Side-chain replacements in a minibinder against L-threonylcarbamoyladenylate synthase

The target, L-threonylcarbamoyladenylate synthase from Flavobacteriales: MNNELKNALNALKSGGIVLYQTDTIWGIGCDALSDVAAQKIFKIKKRDKSKALICLASSFEMIKKYALVKEVDNFIEVSKQTPTTFIFDNPKKISNYVTANKDTVAFRVPHNSFCIDLIKLFGKPIVSTSANVSGQKVPLNFSEIDSHIKDNVDYIVKNEKNKNSFSSSRILRLNDDGSFYKIR

The starting design, a 68-residue minibinder: MSRAERRGRRALELHNLYTDPDDPREPLPELRPTAAVLGSPDVAAVFADERGRRFLYTRRGTLPRLVP

The predicted pose of the binder on its target:
Amino acid sequence: MNNELKNALNALKSGGIVLYQTDTIWGIGCDALSDVAAQKIFKIKKRDKSKALICLASSFEMIKKYALVKEVDNFIEVSKQTPTTFIFDNPKKISNYVTANKDTVAFRVPHNSFCIDLIKLFGKPIVSTSANVSGQKVPLNFSEIDSHIKDNVDYIVKNEKNKNSFSSSRILRLNDDGSFYKIR
Amino acid sequence: MSRAERRGRRALELHNLYTDPDDPREPLPELRPTAAVLGSPDVAAVFADERGRRFLYTRRGTLPRLVP
Repeated sequence: MNNELKNALNALKSGGIVLYQTDTIWGIGCDALSDVAAQKIFKIKKRDKSKALICLASSFEMIKKYALVKEVDNFIEVSKQTPTTFIFDNPKKISNYVTANKDTVAFRVPHNSFCIDLIKLFGKPIVSTSANVSGQKVPLNFSEIDSHIKDNVDYIVKNEKNKNSFSSSRILRLNDDGSFYKIR
Repeated sequence: MSRAERRGRRALELHNLYTDPDDPREPLPELRPTAAVLGSPDVAAVFADERGRRFLYTRRGTLPRLVP
């Protein structure tokens, strides 16, 4: 296990906040099951608590432990095309701060190996949200991340290697007829 | 309320729930229902932001699209 994975994992297990590169943009994250950790995210970002957060998982099979997932193969196929977040019904065990007390939860299976390996080692979903204070410009690279964010996380992953897309993921929801429609 | 209106309101709720005002392309506005209804059989709902910009959800569940 490399040092960046080990240190990020230790921070997550301690209820801490991690700044890390995802398959889209730099994000801050925490244990998605922890009310305390999720509240730290809202405080750092000054984010409206009525808004839900997005979770990362290592696979759609993992998501089935935390939400209603009807047809895994359909999600896998669509997710491979581009970074995609899906909205599922009936969240289980996920912090109510992450779901904003609603009966849905958003998950992405990220494309980058660091995130997949970290989630597998942690064994639980991880929150992912942009690395900026709410209302401020989303940083496109590490140097654009405001010092307020960098100073208030518990670990900064230092393994930036490849730039990902500058856009966020699309957000899709499954219709009753098996088709997907875009929420965002 | 019709099935199409219920579907459209659900899509609006999810849009607003997962809208991130920090999106670098432009802030995505909160959307609200509007009384204006287009006569197209493909239109499930019409929503508006605070500025009156209108967004469509189709019966096929395609992207909400800004309309003039």

The site combined nonpolar strand residues of the target, including Ile87, Ala106 and Ile183, with loops rich in serine, lysine and arginine. The binder's first helix lay against the strands and the target's Ala52, while the loop following that helix reached toward the target's Arg47, Val138 and Ser168. All structures and binding effects described here were predicted by computation, and none is an experimental finding. Each round altered the best design so far, called the incumbent.

Round 1 changed Tyr18 to Trp and Gly61 to Ser, and was predicted to weaken binding. At the end of the binder's first helix, Tyr18 had packed against the target's Ala52, Ile87 and Ala106 and hydrogen-bonded to Thr104. Gly61, in the binder's third strand, had no steady contact. The variant could not be placed reliably. Tryptophan may have been too bulky, although an effect of Ser61 on the fold could not be excluded.

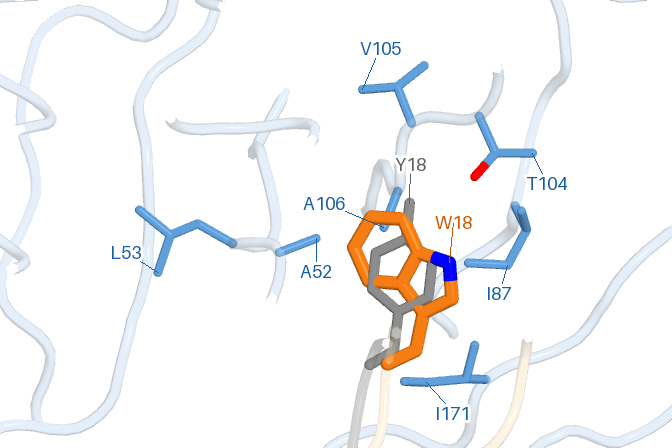
Tyr18 to Trp near target Ala52, Ile87 and Thr104, with the old side chain gray, the new one orange and target residues blue. Throughout, dashed lines are the polar contacts of just the one model drawn; the discussion ignores those that don't recur across predictions.

In round 2, Asp22 to Ser left predicted binding about the same. This loop aspartate had formed a salt bridge with the target's Lys45 and hydrogen bonds with Asn132 and the Gly135 backbone, whereas serine merely rested against Gly135. Those polar contacts apparently added little, perhaps because water competed for them. Asp22 stayed.

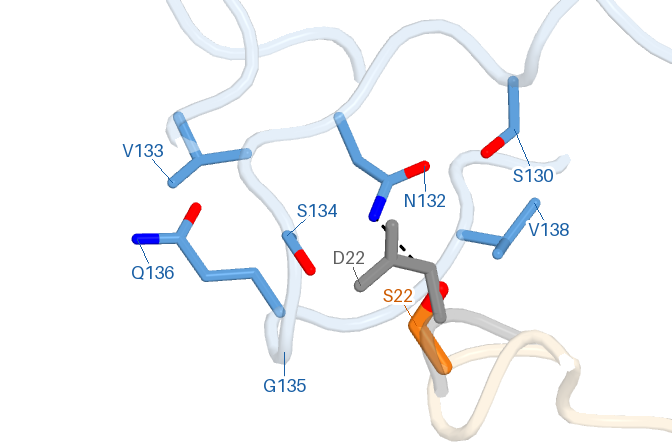
Asp22 to Ser beside target Asn132, Ser134 and Gly135.

Round 3 combined His15 to Tyr with Pro64 to Tyr, and the pair was predicted to strengthen binding. In the helix, His15 had hydrogen-bonded to the backbone of the target's Ile183; tyrosine instead packed on Arg184, a common pairing of aromatic ring and arginine. Position 64, in the third strand, had no steady target contact before or after. The pose also shifted, and the binder's Tyr18 gained a hydrogen bond to the target's Val105 backbone. Neither replacement could be credited alone, and both entered the incumbent.

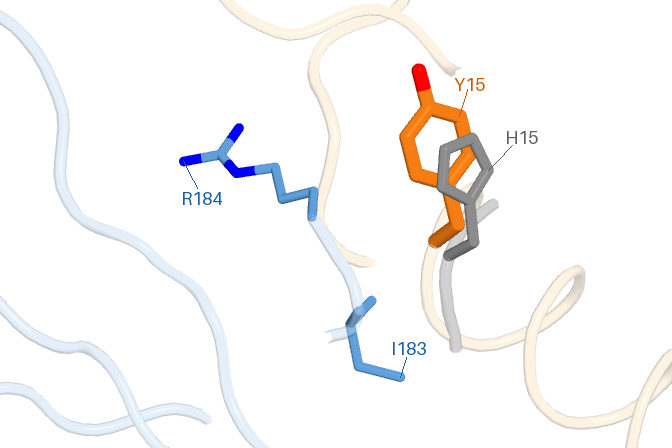
His15 to Tyr beside target Ile183 and Arg184.

Tyr18 to Leu and Glu26 to Asp, in round 4, weakened predicted binding. Leucine kept much of the nonpolar packing and reached the target's Ile171, but had no hydroxyl to bond with Thr104 and Val105. In the loop, Asp26 lost glutamate's hydrogen bond to the target's Ser168 and lay against Arg184. Either loss could have mattered, and the pair was dropped.

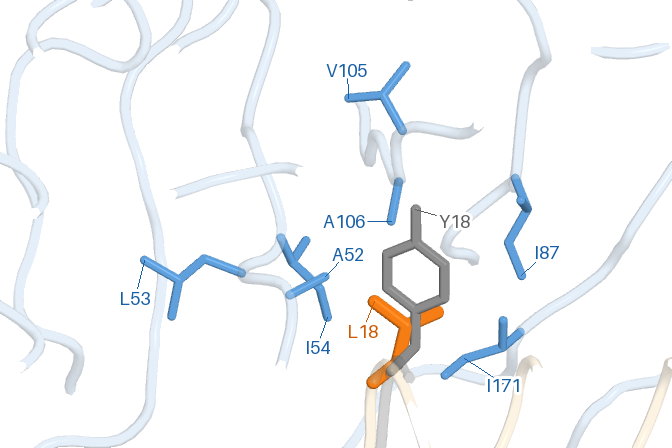
Tyr18 to Leu among target Ala52, Ile87, Val105 and Ile171.

Round 5, Asp23 to Arg, made no appreciable difference to predicted binding. The loop aspartate had only grazed the target's Val138. Arginine packed against it, but brought positive charge near the target's Arg184, and the binder's Tyr15 lost its contact there. Gains and losses may have cancelled, and Asp23 remained.

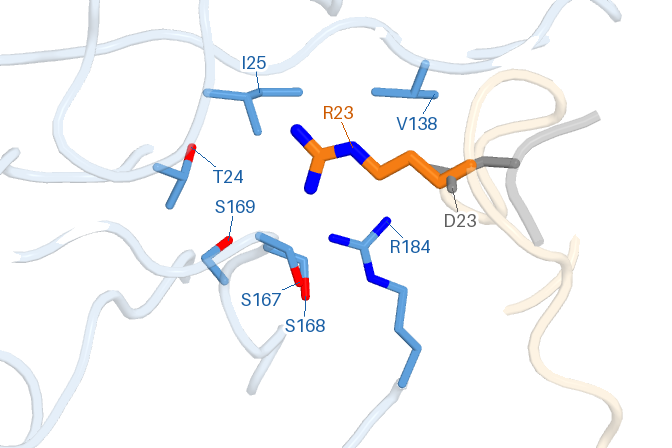
Asp23 to Arg near target Val138, Ser168 and Arg184.

In round 6, Tyr18 to Asn with Arg25 to Tyr was predicted to weaken binding greatly. No dependable pose emerged, so only the old contacts offered clues. Asparagine can form hydrogen bonds, but was probably too short and polar to stand in for a ring among nonpolar residues. The loop's Arg25 had also packed on the target's Val138 and bonded to the Ser167 backbone. The incumbent stood.

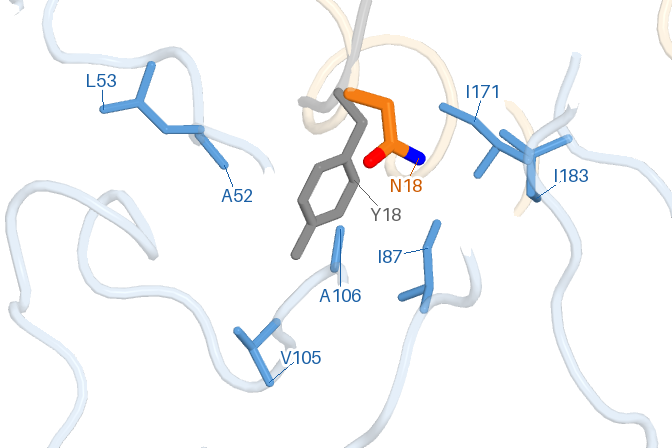
Tyr18 to Asn, laid onto the earlier design's pose, near target Ala52, Ile87 and Ala106.

Round 7 brought two helix replacements, Leu14 to Trp and Leu17 to Val, and predicted binding weakened. Tryptophan retained leucine's contacts with the target's Ile87, Arg173 and Ile183 and added Tyr181. Valine preserved the backbone hydrogen bond to Ala52 and the packing on Ala52 and Lys102. Elsewhere, the binder's Tyr15 and Arg25 lost contacts while other residues gained some. The contacts did not clearly explain the result, and both leucines were kept.

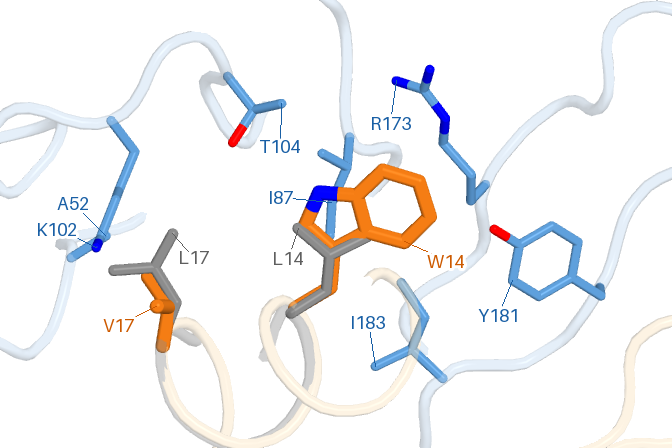
Leu14 to Trp and Leu17 to Val near target Ala52, Ile87, Lys102 and Tyr181.

With Asn16 to Trp in round 8, predicted binding was essentially unchanged. Both residues hydrogen-bonded to the target's Lys51 through their own backbone, which probably explains why this helix position tolerated so different a side chain. Asn16 was retained.

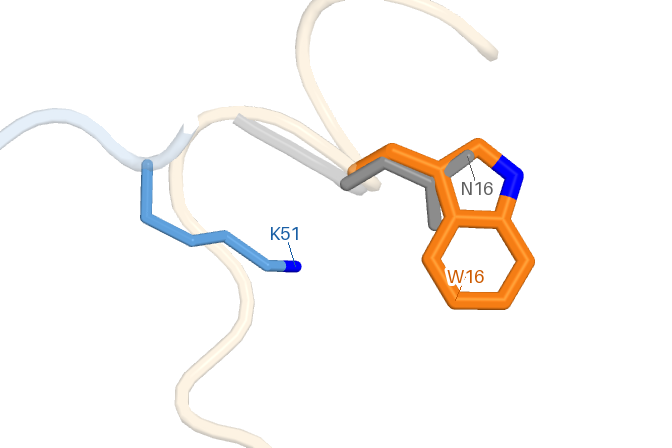
Asn16 to Trp beside target Lys51.

Round 9 paired Tyr18 to Ile with Arg25 to Val and was predicted to weaken binding. Isoleucine touched the target's Ile54, Ile87 and Ile171, but gave up tyrosine's packing on Ala52 and Ala106 and its hydrogen bonds. Val25 lay on the target's Ser168, without arginine's contacts to Val138 and Ser167. As in round 4, nonpolar contact alone seemed a poor substitute for tyrosine, though the second replacement again clouded the inference. Neither was adopted.

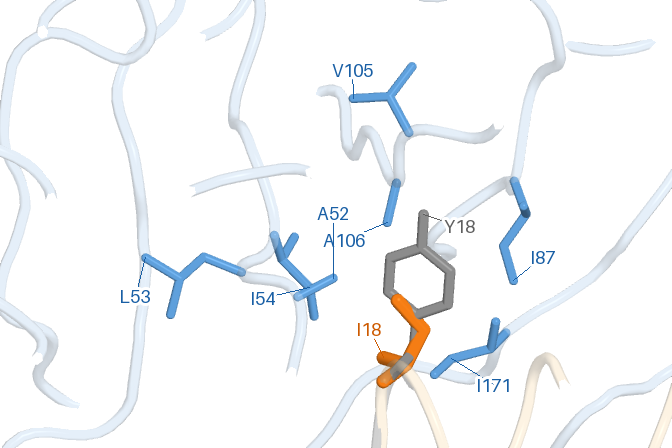
Tyr18 to Ile among target Ala52, Ile54, Ile87 and Ile171.

Arg10 to Glu and Leu17 to Gly, in round 10, sharply weakened predicted binding, and the complex could not be modelled with confidence. The helix residue Arg10 had formed a salt bridge with the target's Asp103, while also lying near Arg173. Glutamate might suit that arginine but would be expected to repel the aspartate. Glycine removed the side chain that packed on the target's Ala52 and Lys102, and may have loosened the helix. Both were discarded.

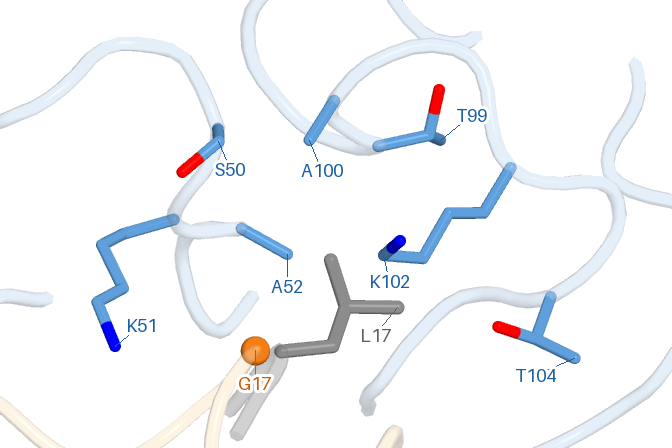
Leu17 to Gly near target Lys51, Ala52 and Lys102.

Round 11 changed Asp20 to Gln, with little effect on predicted binding. The loop's salt bridge to the target's Arg47 became a hydrogen bond, supplemented by packing on Arg47 and Lys51. A neutral polar side chain seemed to serve about as well as a charged one, and the incumbent kept Asp20.

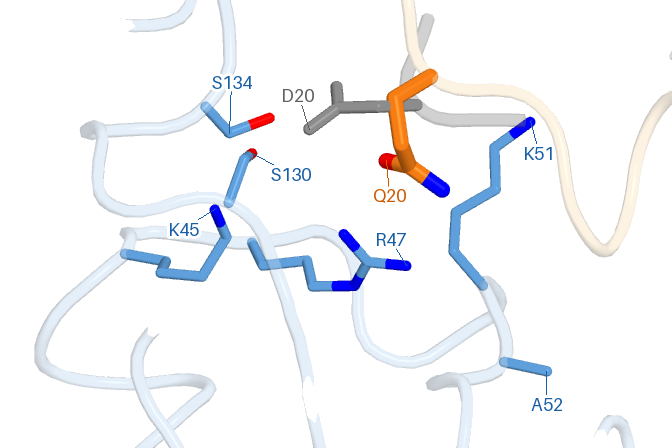
Asp20 to Gln beside target Arg47 and Lys51.

In round 12, Leu17 to Tyr together with Pro21 to Arg was predicted to weaken binding severely. The variant had no trustworthy placement. Tyrosine may have crowded the space leucine occupied by the target's Ala52 and Lys102. Pro21 had only brushed the target's Lys51, but arginine there could have relaxed the binder's loop and added positive charge beside a lysine. The pair was set aside.

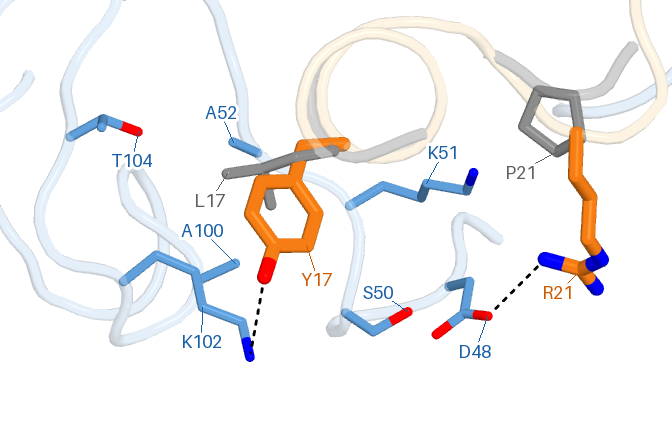
Leu17 to Tyr and Pro21 to Arg near target Lys51, Ala52 and Lys102.

Ala11 to Ile, in round 13, strengthened predicted binding. Alanine had made no steady contact from its place in the helix, whereas isoleucine reached the target's Tyr181 and Ile183. As the only replacement, it earned the credit, most likely by covering nonpolar surface next to the patch already held by the binder's Leu14. This variant became the incumbent.

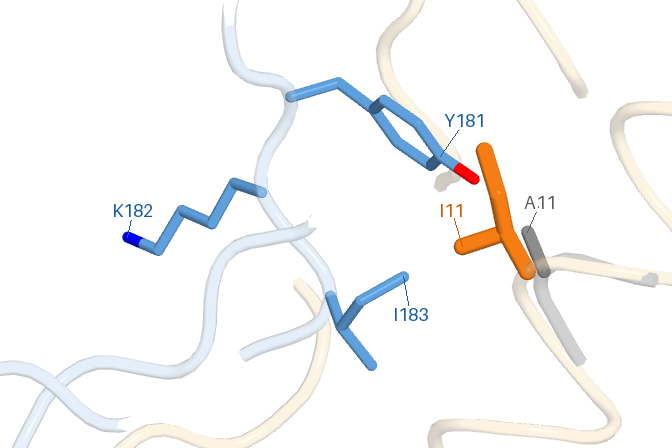
Ala11 to Ile beside target Tyr181 and Ile183.

Round 14 changed Glu26 to Tyr, and predicted binding held roughly level. In the current incumbent, glutamate formed a salt bridge with the target's Lys182 and packed on Arg184. Tyrosine gave up the bridge and lay against Ser168 and Arg184, while the binder's Tyr18 exchanged hydrogen-bond partners. The trade appeared even, and the incumbent was unchanged.

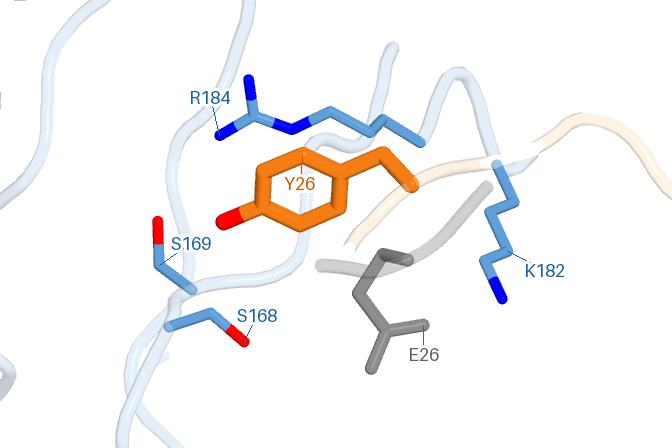
Glu26 to Tyr near target Ser168, Lys182 and Arg184.

Round 15 made Arg25 to Ser along with Glu26 to Tyr, a combination predicted to strengthen binding. Arginine had bonded to the backbone of the target's Ser167; serine packed on that residue and bonded to the Ser168 backbone. Tyr26, again without the Lys182 salt bridge, now packed along the target's Ser168, Ser169, Arg170 and Arg184 and hydrogen-bonded to the backbones of Ser168 and Arg170. Since Tyr26 alone had been neutral, the smaller neighbor may have let the ring settle in, although Ser25 was never tried by itself. Both were kept.

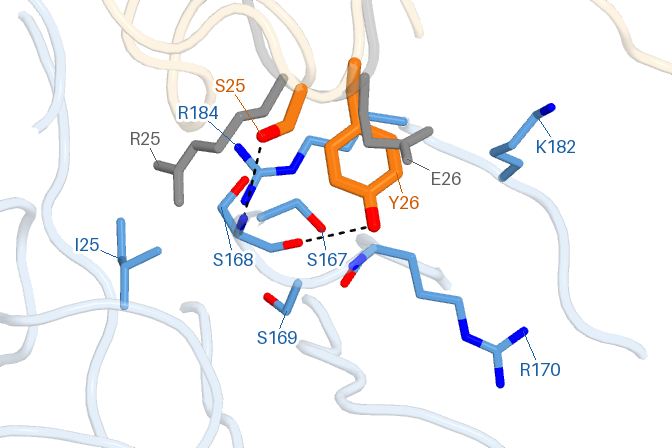
Arg25 to Ser and Glu26 to Tyr near target Ser167, Ser168, Arg170 and Arg184.

That variant was the best overall, carrying Ile11, Tyr15, Ser25, Tyr26 and Tyr64. It had a confidently modelled interface and was predicted to bind far more strongly than the starting design.

Its sequence: MSRAERRGRRILELYNLYTDPDDPSYPLPELRPTAAVLGSPDVAAVFADERGRRFLYTRRGTLYRLVP

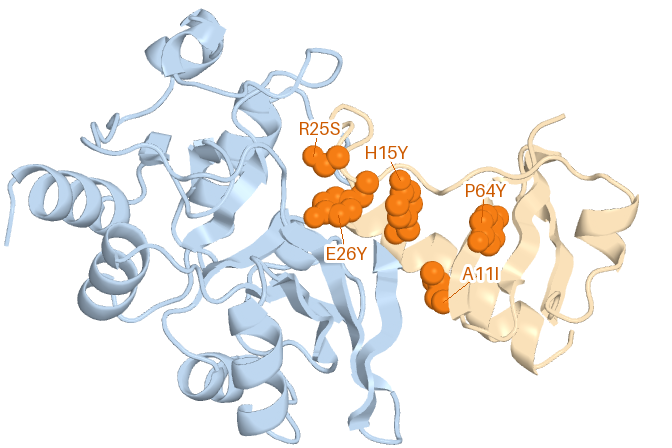
The whole final complex, with the target pale blue, the binder pale orange and side chains that differ from the start as orange spheres.

For this target, the predictions favored a nonpolar helix face: binder Ile11 and Leu14 over the target's Tyr181, Ile183 and Ile87, and Leu17 against Ala52 and Lys102. They favored tyrosine at binder position 18, combining ring packing with hydrogen bonds around the target's Thr104 and Val105. Tyr15 against the target's Arg184 was favored too, though only tested with Tyr64. In the binder's loop, the preferred arrangement was a small polar residue at 25 beside tyrosine at 26, both bonding to target backbone. Positions 16, 20, 22 and 23 tolerated the replacements tried, without gain.

The predictions argued against replacing the binder's Tyr18 or Leu17, enlarging Leu14 or reversing the charge of Arg10, with the caution that each was tested only alongside another replacement.